User: The target is the chemotaxis protein CheY from Pseudomonas fluorescens: MSKKSTRILIADEQHFSRLRIERWFNQLGYYRVAPVQNLEELLSLVEYGSEPIDLLVINAALGHGKLNLLDFCLDNRQLARVMIYDGQRAHLPVITGCAQQMVHVSHAVLPELPLIQRLMALVDPLRPSVGTVISVR

The starting design is an antibody Fv: VH: QVQLQQPGAELVKPGASVKLSCKASGYTFTRYTMHWVKQRPGRGLEWIGRIHTEVGYTAYNEKFKSKATLQVDKPSSTAYMQLSSLTSEDSAVYYCARHRRGRDQAFDYWGQGTTLTVSS VL: QAVVTQESALTTSPGETVTLTCRSSTGAVTDSHFPNWVQEKPDHLFTGLIGGTSNRVPGVPARFSGSLIGDKAALTITGGQTEDEAIYFCALVYNELWVFGGGTKLTVL

Folding the sequences together gives this model.
């Protein structure tokens, strides 16, 4: 049920990269997954969308030299979490302070299934293991 | 303090072009979009278009797509609107207004407007 | 193209509550239209009041509030004051394109 409601954007200029990442989300039971191929489309969906986005998975190259990705993420409360990967060896942002809870960075060329599984444990926690506080969401 | 500074008046001849400026101060220019609005006496407000100041992406009212071109100069924190092929119908007051990016999207601060007169 | 419609004029008195409305030709106004309210005072002095339906711009007096009422966006001035005499515009967004209403002239005794 929560997997059906979880909204995911995959932002990468490369069609095959988006398709591969989407298939891993589908394999994990996440189907509200929208591919985004360019920065202008991303800005439109994030800034003018009426519903929150639970996870943005973005290739760092999409914003490189054009947009401060950290400022973008912090300015757009529609985004609950962001995972930035370095598929084209773009310069990744330095993440400090409370932004570390929202923004996750991977040096992987393409995020693989184990990374996506760990990430989704944070995004869509089903009553986590022992030691989880009683307030969930 | 947030300010959007526009020239008070511009006088131009029909058929010419003009480039209206809007200099921003008192805030981080690239974290807001800049919008342009036309007002003619007794006719309310017409939205012309907007520009994402960091990346330069634009959107235009269809009525103005062949008339207006929006640009920014990030180092000077200045937005520009060029109006081409001017006619008397372009005589109006033109405002820049910033718009909050993301949630709570508001036209919070406006320039004082530039009065454009197109006259032979 | 969508048309945004407002009352052309309203009259109120100091201390009274008045509600201005903003209607869309396309149907009900929703939060996805991101209703905005802007005040124009004499000498072309524009000030933003409300964004995103109900979010008051910092520094705007608490007597100004925004809402959705029925199929319309609404600006309510609770306990109006003489300095609230102005023209009030609403604006709605449609697929990233903004449309302003015709404006409501508010007269305060």

How does it sit on the target?

Model: All structures and binding effects here are computed estimates, with no experiment behind them. Numbering runs sequentially along each chain, without an antibody scheme.

VH Y57 lies against target L39, E40 and L43, while VH E54 and V55 meet the loop around target L67. Target E47 takes hydrogen bonds from VH H52 and Q105, and target D75 forms salt bridges with VH R31 and R101. VL F34, V93 and E96 gather around target Y48, with VL E96 also hydrogen-bonding to target S44.

User: If the binder carries VH R31→K and D104→F, does binding get stronger?

Model: No, it is predicted to weaken instead. Lysine keeps arginine's salt bridge to target D75. VH F104 reaches target R77, where aspartate has no lasting contact, and VH R101 adds a salt bridge to target E47. These contacts don't explain the decline. The start remains the running best.

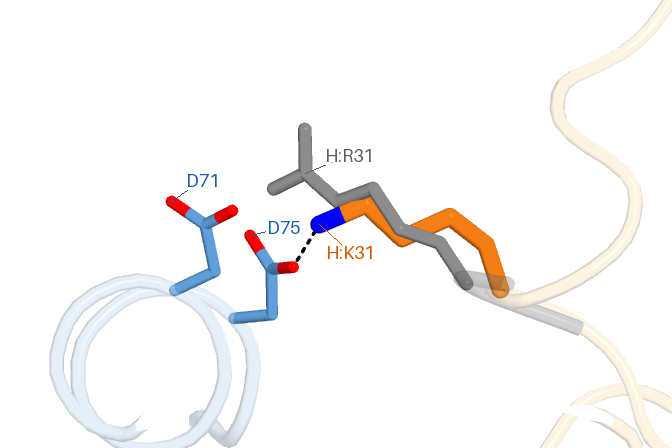
VH R31→K near target D71 and D75, with the old side chain gray, the new one orange and target residues blue. The close-ups each come from a single predicted structure, whose polar contacts are dashed; a bond that most other predictions lack is treated as absent in the text.

User: Can you tell me whether VH V55→A, D104→F and Q105→H improve or worsen binding?

Model: They improve predicted binding, and this mutant becomes the running best. VH A55 trades valine's packing against target K66 and L67 for a backbone hydrogen bond with K66. VH H105 keeps glutamine's bond to the target E47 backbone and its contact with Y48, and also packs against E47. VH F104 finds no steady partner, while VH H52 gains target L43. A closer fit may be responsible, but no swap is isolated.

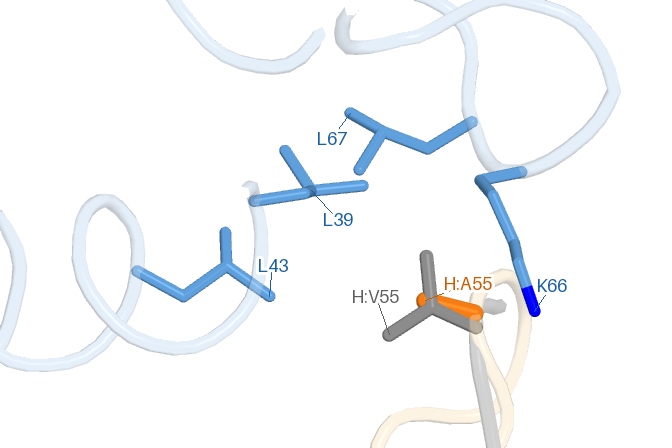
VH V55→A beside target L39, L43, K66 and L67.

User: Is the mutant with VH R31→K and Y57→F a weaker or stronger partner?

Model: Stronger, the predictions suggest, so both swaps carry forward. VH F57 covers target L39, E40 and L43 as tyrosine does, and a ring without a hydroxyl may suit those leucines. VH K31 keeps the bridge to target D75 but drops a contact with D71. VH R103 gains a hydrogen bond to the target G49 backbone, although VH H52 loses its bond to target E47 and VH R101 its bridge to D75.

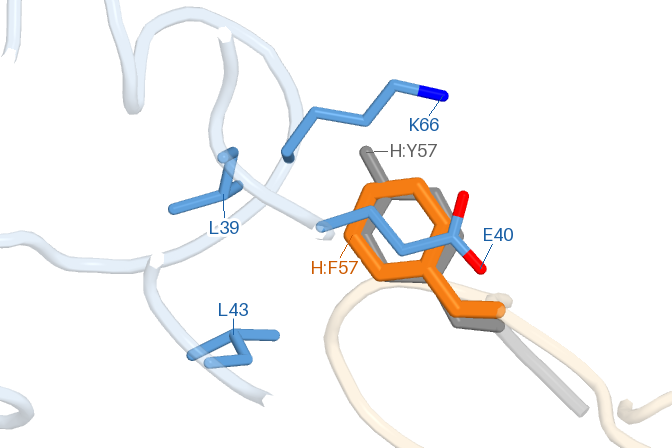
VH Y57→F beside target L39, E40, L43 and K66.

User: Would replacing the running best with the VH R103→K, VL V93→L mutant improve our hit?

Model: No, a large predicted setback. In CDR-H3, arginine bonds to the target G49 backbone and rests against Q78, whereas lysine holds neither. VL L93 still meets target Y48. Positive charge alone may not replace arginine's broad hydrogen-bonding head, though the bulkier leucine could also contribute.

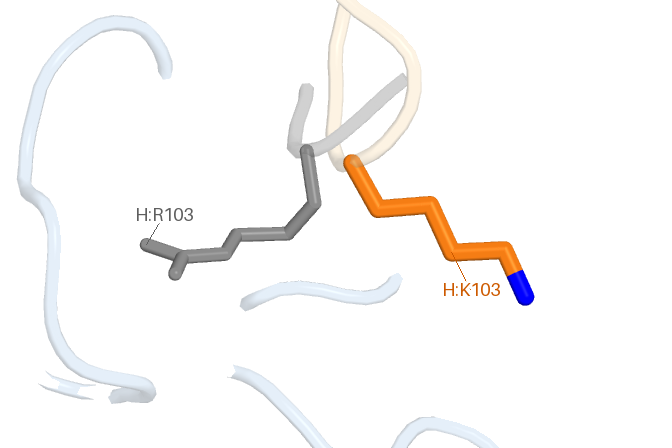
VH R103→K with the old binder laid onto the new pose and no target residue close enough to draw.

User: If the binder carries VH F57→I and G102→H, does binding get stronger?

Model: No, it is expected to weaken greatly. The swaps remove the ring over target L39, E40 and L43 and add bulk where glycine grazes target E47. The mutant cannot be placed reliably on the target, so there are no new contacts to interpret.

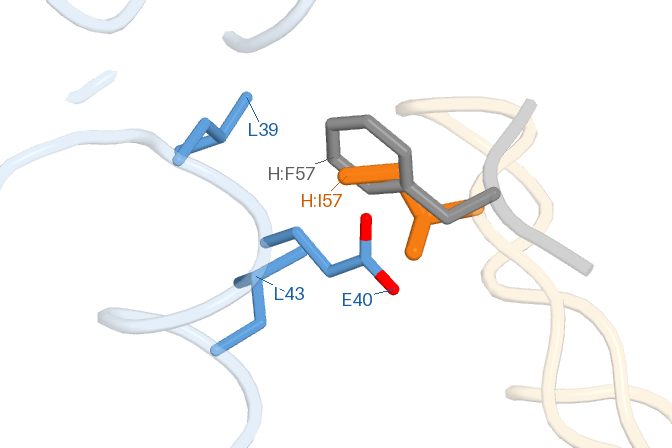
VH F57→I with target L39, E40 and L43.

User: Do VH A55→P and R103→F improve or worsen binding?

Model: They sharply worsen modelled binding. VH F103 retains the contact with target Q78, but its ring cannot donate arginine's hydrogen bond to target G49. VH P55 presses against target K66 and L67, which alanine only brushes. The missing bond is a plausible cause, as is proline's constraint on the CDR-H2 backbone.

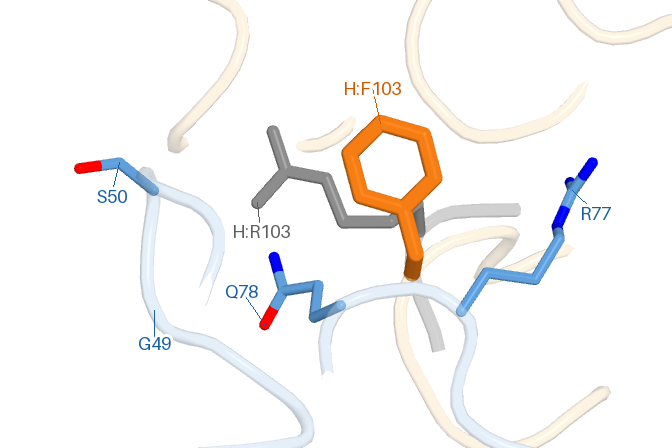
VH R103→F among target G49, S50, R77 and Q78.

User: Is the mutant with VH T33→D and E54→G a weaker or stronger partner?

Model: Stronger, by prediction, and it becomes the running best. VH position 33 has no steady contact before or after. Glycine gives up glutamate's packing on target L67 and its bond to the N68 backbone, only skimming G65 and K66.

Meanwhile, VH R103 gains hydrogen bonds to the backbones of target V46 and D75 and packs against E47. The swaps may let CDR-H3 settle more closely, outweighing losses that include the bridge from VH K31 to target D75.

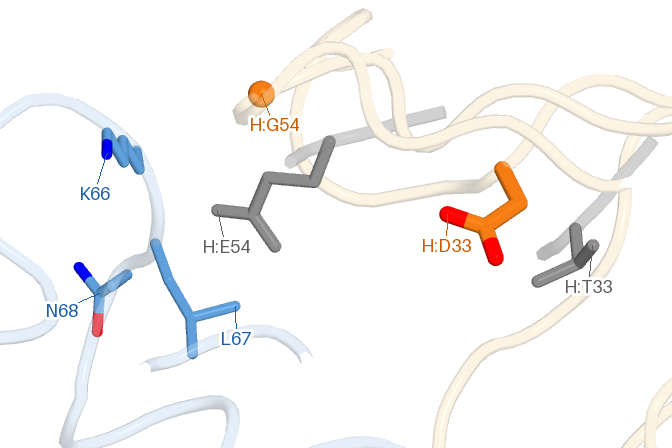
VH E54→G and T33→D with target K66, L67 and N68.

User: Would adding VL D31→A, S32→G and T53→A to the running best improve our hit?

Model: No, it is a lateral change in the predictions, and the swaps aren't kept. VL positions 31 and 53 have no steady target contact in either form, and glycine removes only serine's faint touch on target S50.

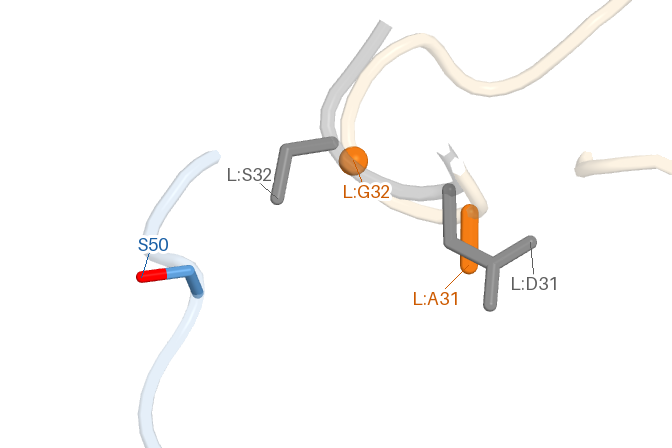
VL S32→G and D31→A with target S50.

User: If the binder carries VH A106→Y and VL D31→A, does binding get stronger?

Model: No, predicted binding stays about the same. Neither position engages the target before or after. VH R100 gains a salt bridge to target D75, and VH F104 leans on that same residue, but with no evident benefit. The running best stands.

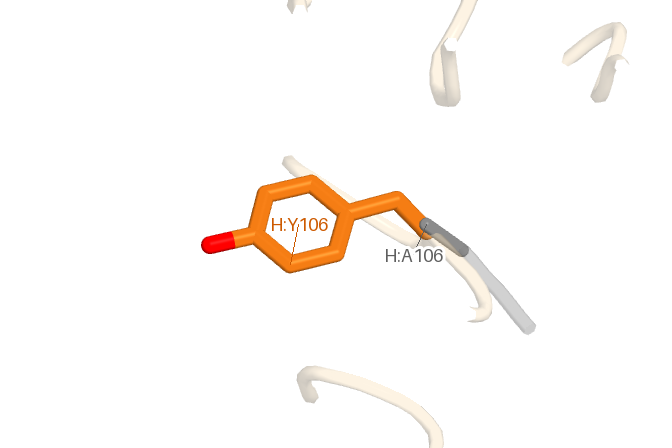
VH A106→Y, with no target residue near enough to draw.

User: Do VH A106→Y and VL D31→A together with VL T53→A improve or worsen binding?

Model: Neither; the computed effect looks neutral, and nothing carries forward. All three positions still lack steady target contacts. The bridge from VH R100 to target D75 reappears, again suggesting that an extra charge pair need not help.

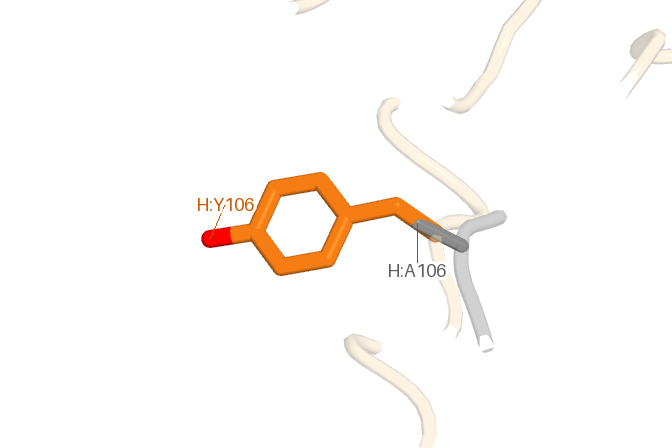
VH A106→Y in the triple mutant, with no target residue within drawing range.

User: Is the mutant with VH F57→Y and VL E96→D a weaker or stronger partner?

Model: Much weaker, it appears from the model. Tyrosine covers the same three target residues as phenylalanine. VL D96 keeps target Y48 but loses the hydrogen bond and packing with S44, probably because aspartate is one carbon shorter. VH R103 also loses its hold on target V46, E47 and D75, and VH D33 sits near the like charge of target E47. Either swap could contribute.

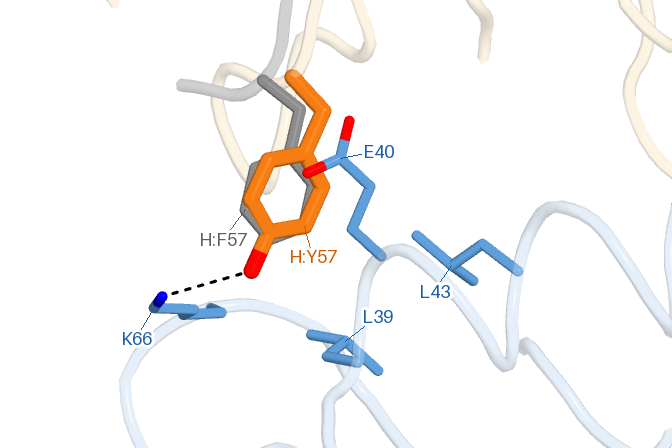
VH F57→Y beside target L39, E40, L43 and K66.

User: Would replacing the running best with the VH G54→Y, F57→Y mutant improve our hit?

Model: No, a major setback is predicted. VH Y54 packs against target L67, where glycine scarcely meets that loop, and VH Y57 keeps phenylalanine's partners. Again VH R103 lets go of target V46, E47 and D75, and VH D33 lies close to target E47. Added bulk in CDR-H2 may disturb how CDR-H3 sits.

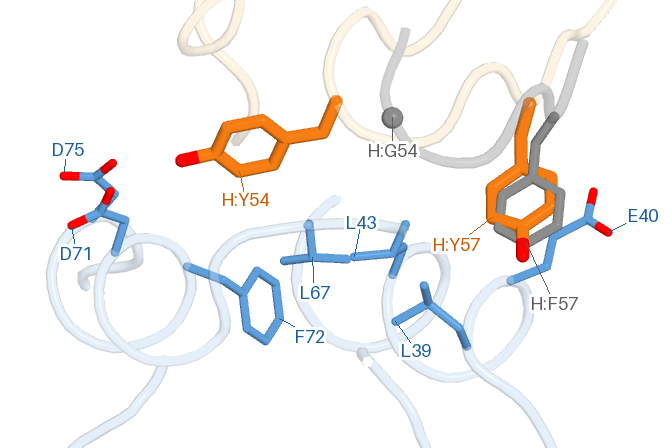
VH F57→Y and G54→Y with target L39, E40, L43, L67, D71, F72 and D75.

User: If the binder carries VH G54→D and VL S32→L, does binding get stronger?

Model: No, computed binding is far weaker. Both glancing contacts become fuller, with VH D54 against target L67 and VL L32 against target S50. However, VH A55 loses target K66, VH R103 loses target V46 and E47, and VH D33 approaches the negative charge of E47. This fits a preference for glycine at VH 54, without clearing the leucine.

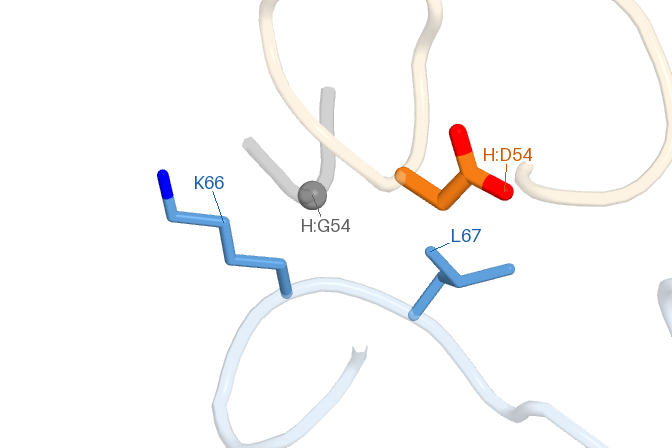
VH G54→D beside target K66 and L67.

User: Can you tell me whether VH G102→V and VL F34→I improve or worsen binding?

Model: They worsen predicted binding greatly. Valine packs against target N76, where glycine lightly touches E47, D75 and N76. VL I34 still meets target Y48, though without an aromatic ring. The binder shifts, and VH R103 loses target V46, E47 and D75. The CDR-H3 loop may need glycine's small size or flexibility.

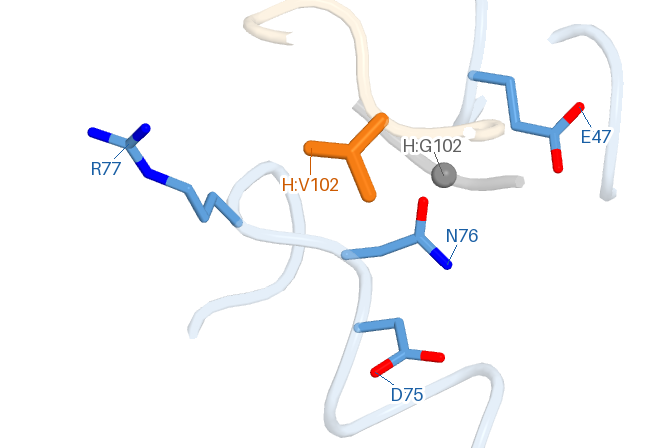
VH G102→V among target E47, D75, N76 and R77.

User: Is the mutant with VH R101→Y and G102→Y a weaker or stronger partner?

Model: Far weaker, according to the predictions. The old residues only graze the target. VH Y101 now rests on target E47, while VH Y102 bonds to the target D75 backbone and packs along D75, N76 and R77. Yet the binder moves, VH R103 loses target V46 and E47, and VH A55 loses target K66. The new contacts seem to displace more useful ones.

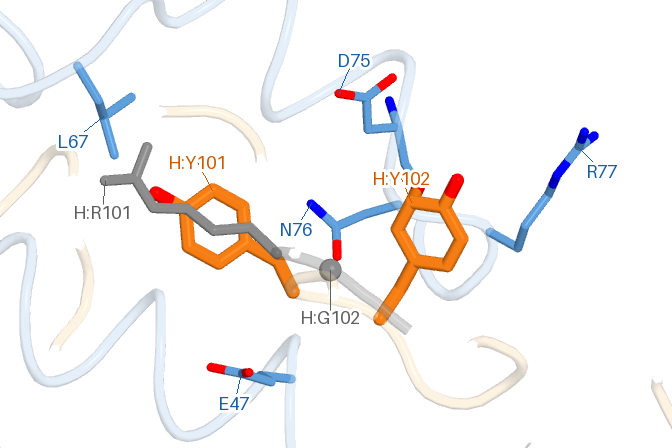
VH G102→Y and R101→Y with target E47, L67, D75, N76 and R77.

User: Which design is best overall?

Model: It is the one carrying VH R31→K, T33→D, E54→G, V55→A, Y57→F, D104→F and Q105→H, with VL unchanged. Its interface is confidently modelled, and its predicted binding is far better than the start's.

Its sequence is: VH: QVQLQQPGAELVKPGASVKLSCKASGYTFTKYDMHWVKQRPGRGLEWIGRIHTGAGFTAYNEKFKSKATLQVDKPSSTAYMQLSSLTSEDSAVYYCARHRRGRFHAFDYWGQGTTLTVSS VL: QAVVTQESALTTSPGETVTLTCRSSTGAVTDSHFPNWVQEKPDHLFTGLIGGTSNRVPGVPARFSGSLIGDKAALTITGGQTEDEAIYFCALVYNELWVFGGGTKLTVL

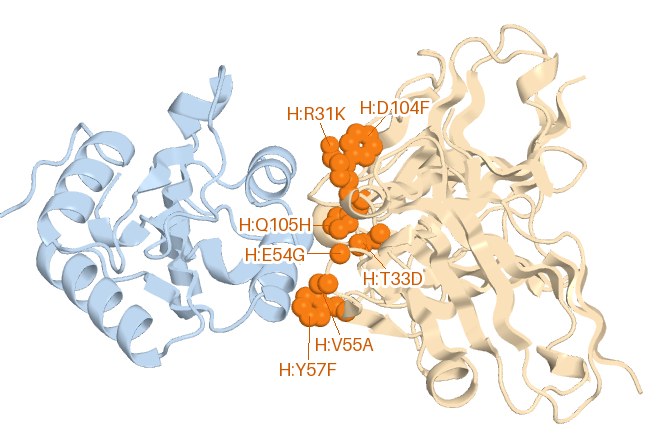
The whole final complex, with the target pale blue, the binder pale orange and side chains that differ from the start as orange spheres.

User: What does this target want from a binder?

Model: The predictions favor arginine at VH 103, hydrogen-bonding to the backbones of target V46, G49 and D75, and phenylalanine at VH 57 over target L39, E40 and L43. They favor enclosing target Y48 with the rings of VH H105 and VL F34, a compact VL V93, and a glutamate at VL 96 long enough to reach target S44. VH K31 adds a salt bridge to target D71, and the small VH A55 rests against target K66.

Because the swaps come in groups, each preference is an inference. The predictions favor keeping glycine at VH 54 and 102, and they argue against replacing VH R103, shortening VL E96, bringing an acidic side chain close to target E47, or adding bulk that gains local contacts while unseating VH R103.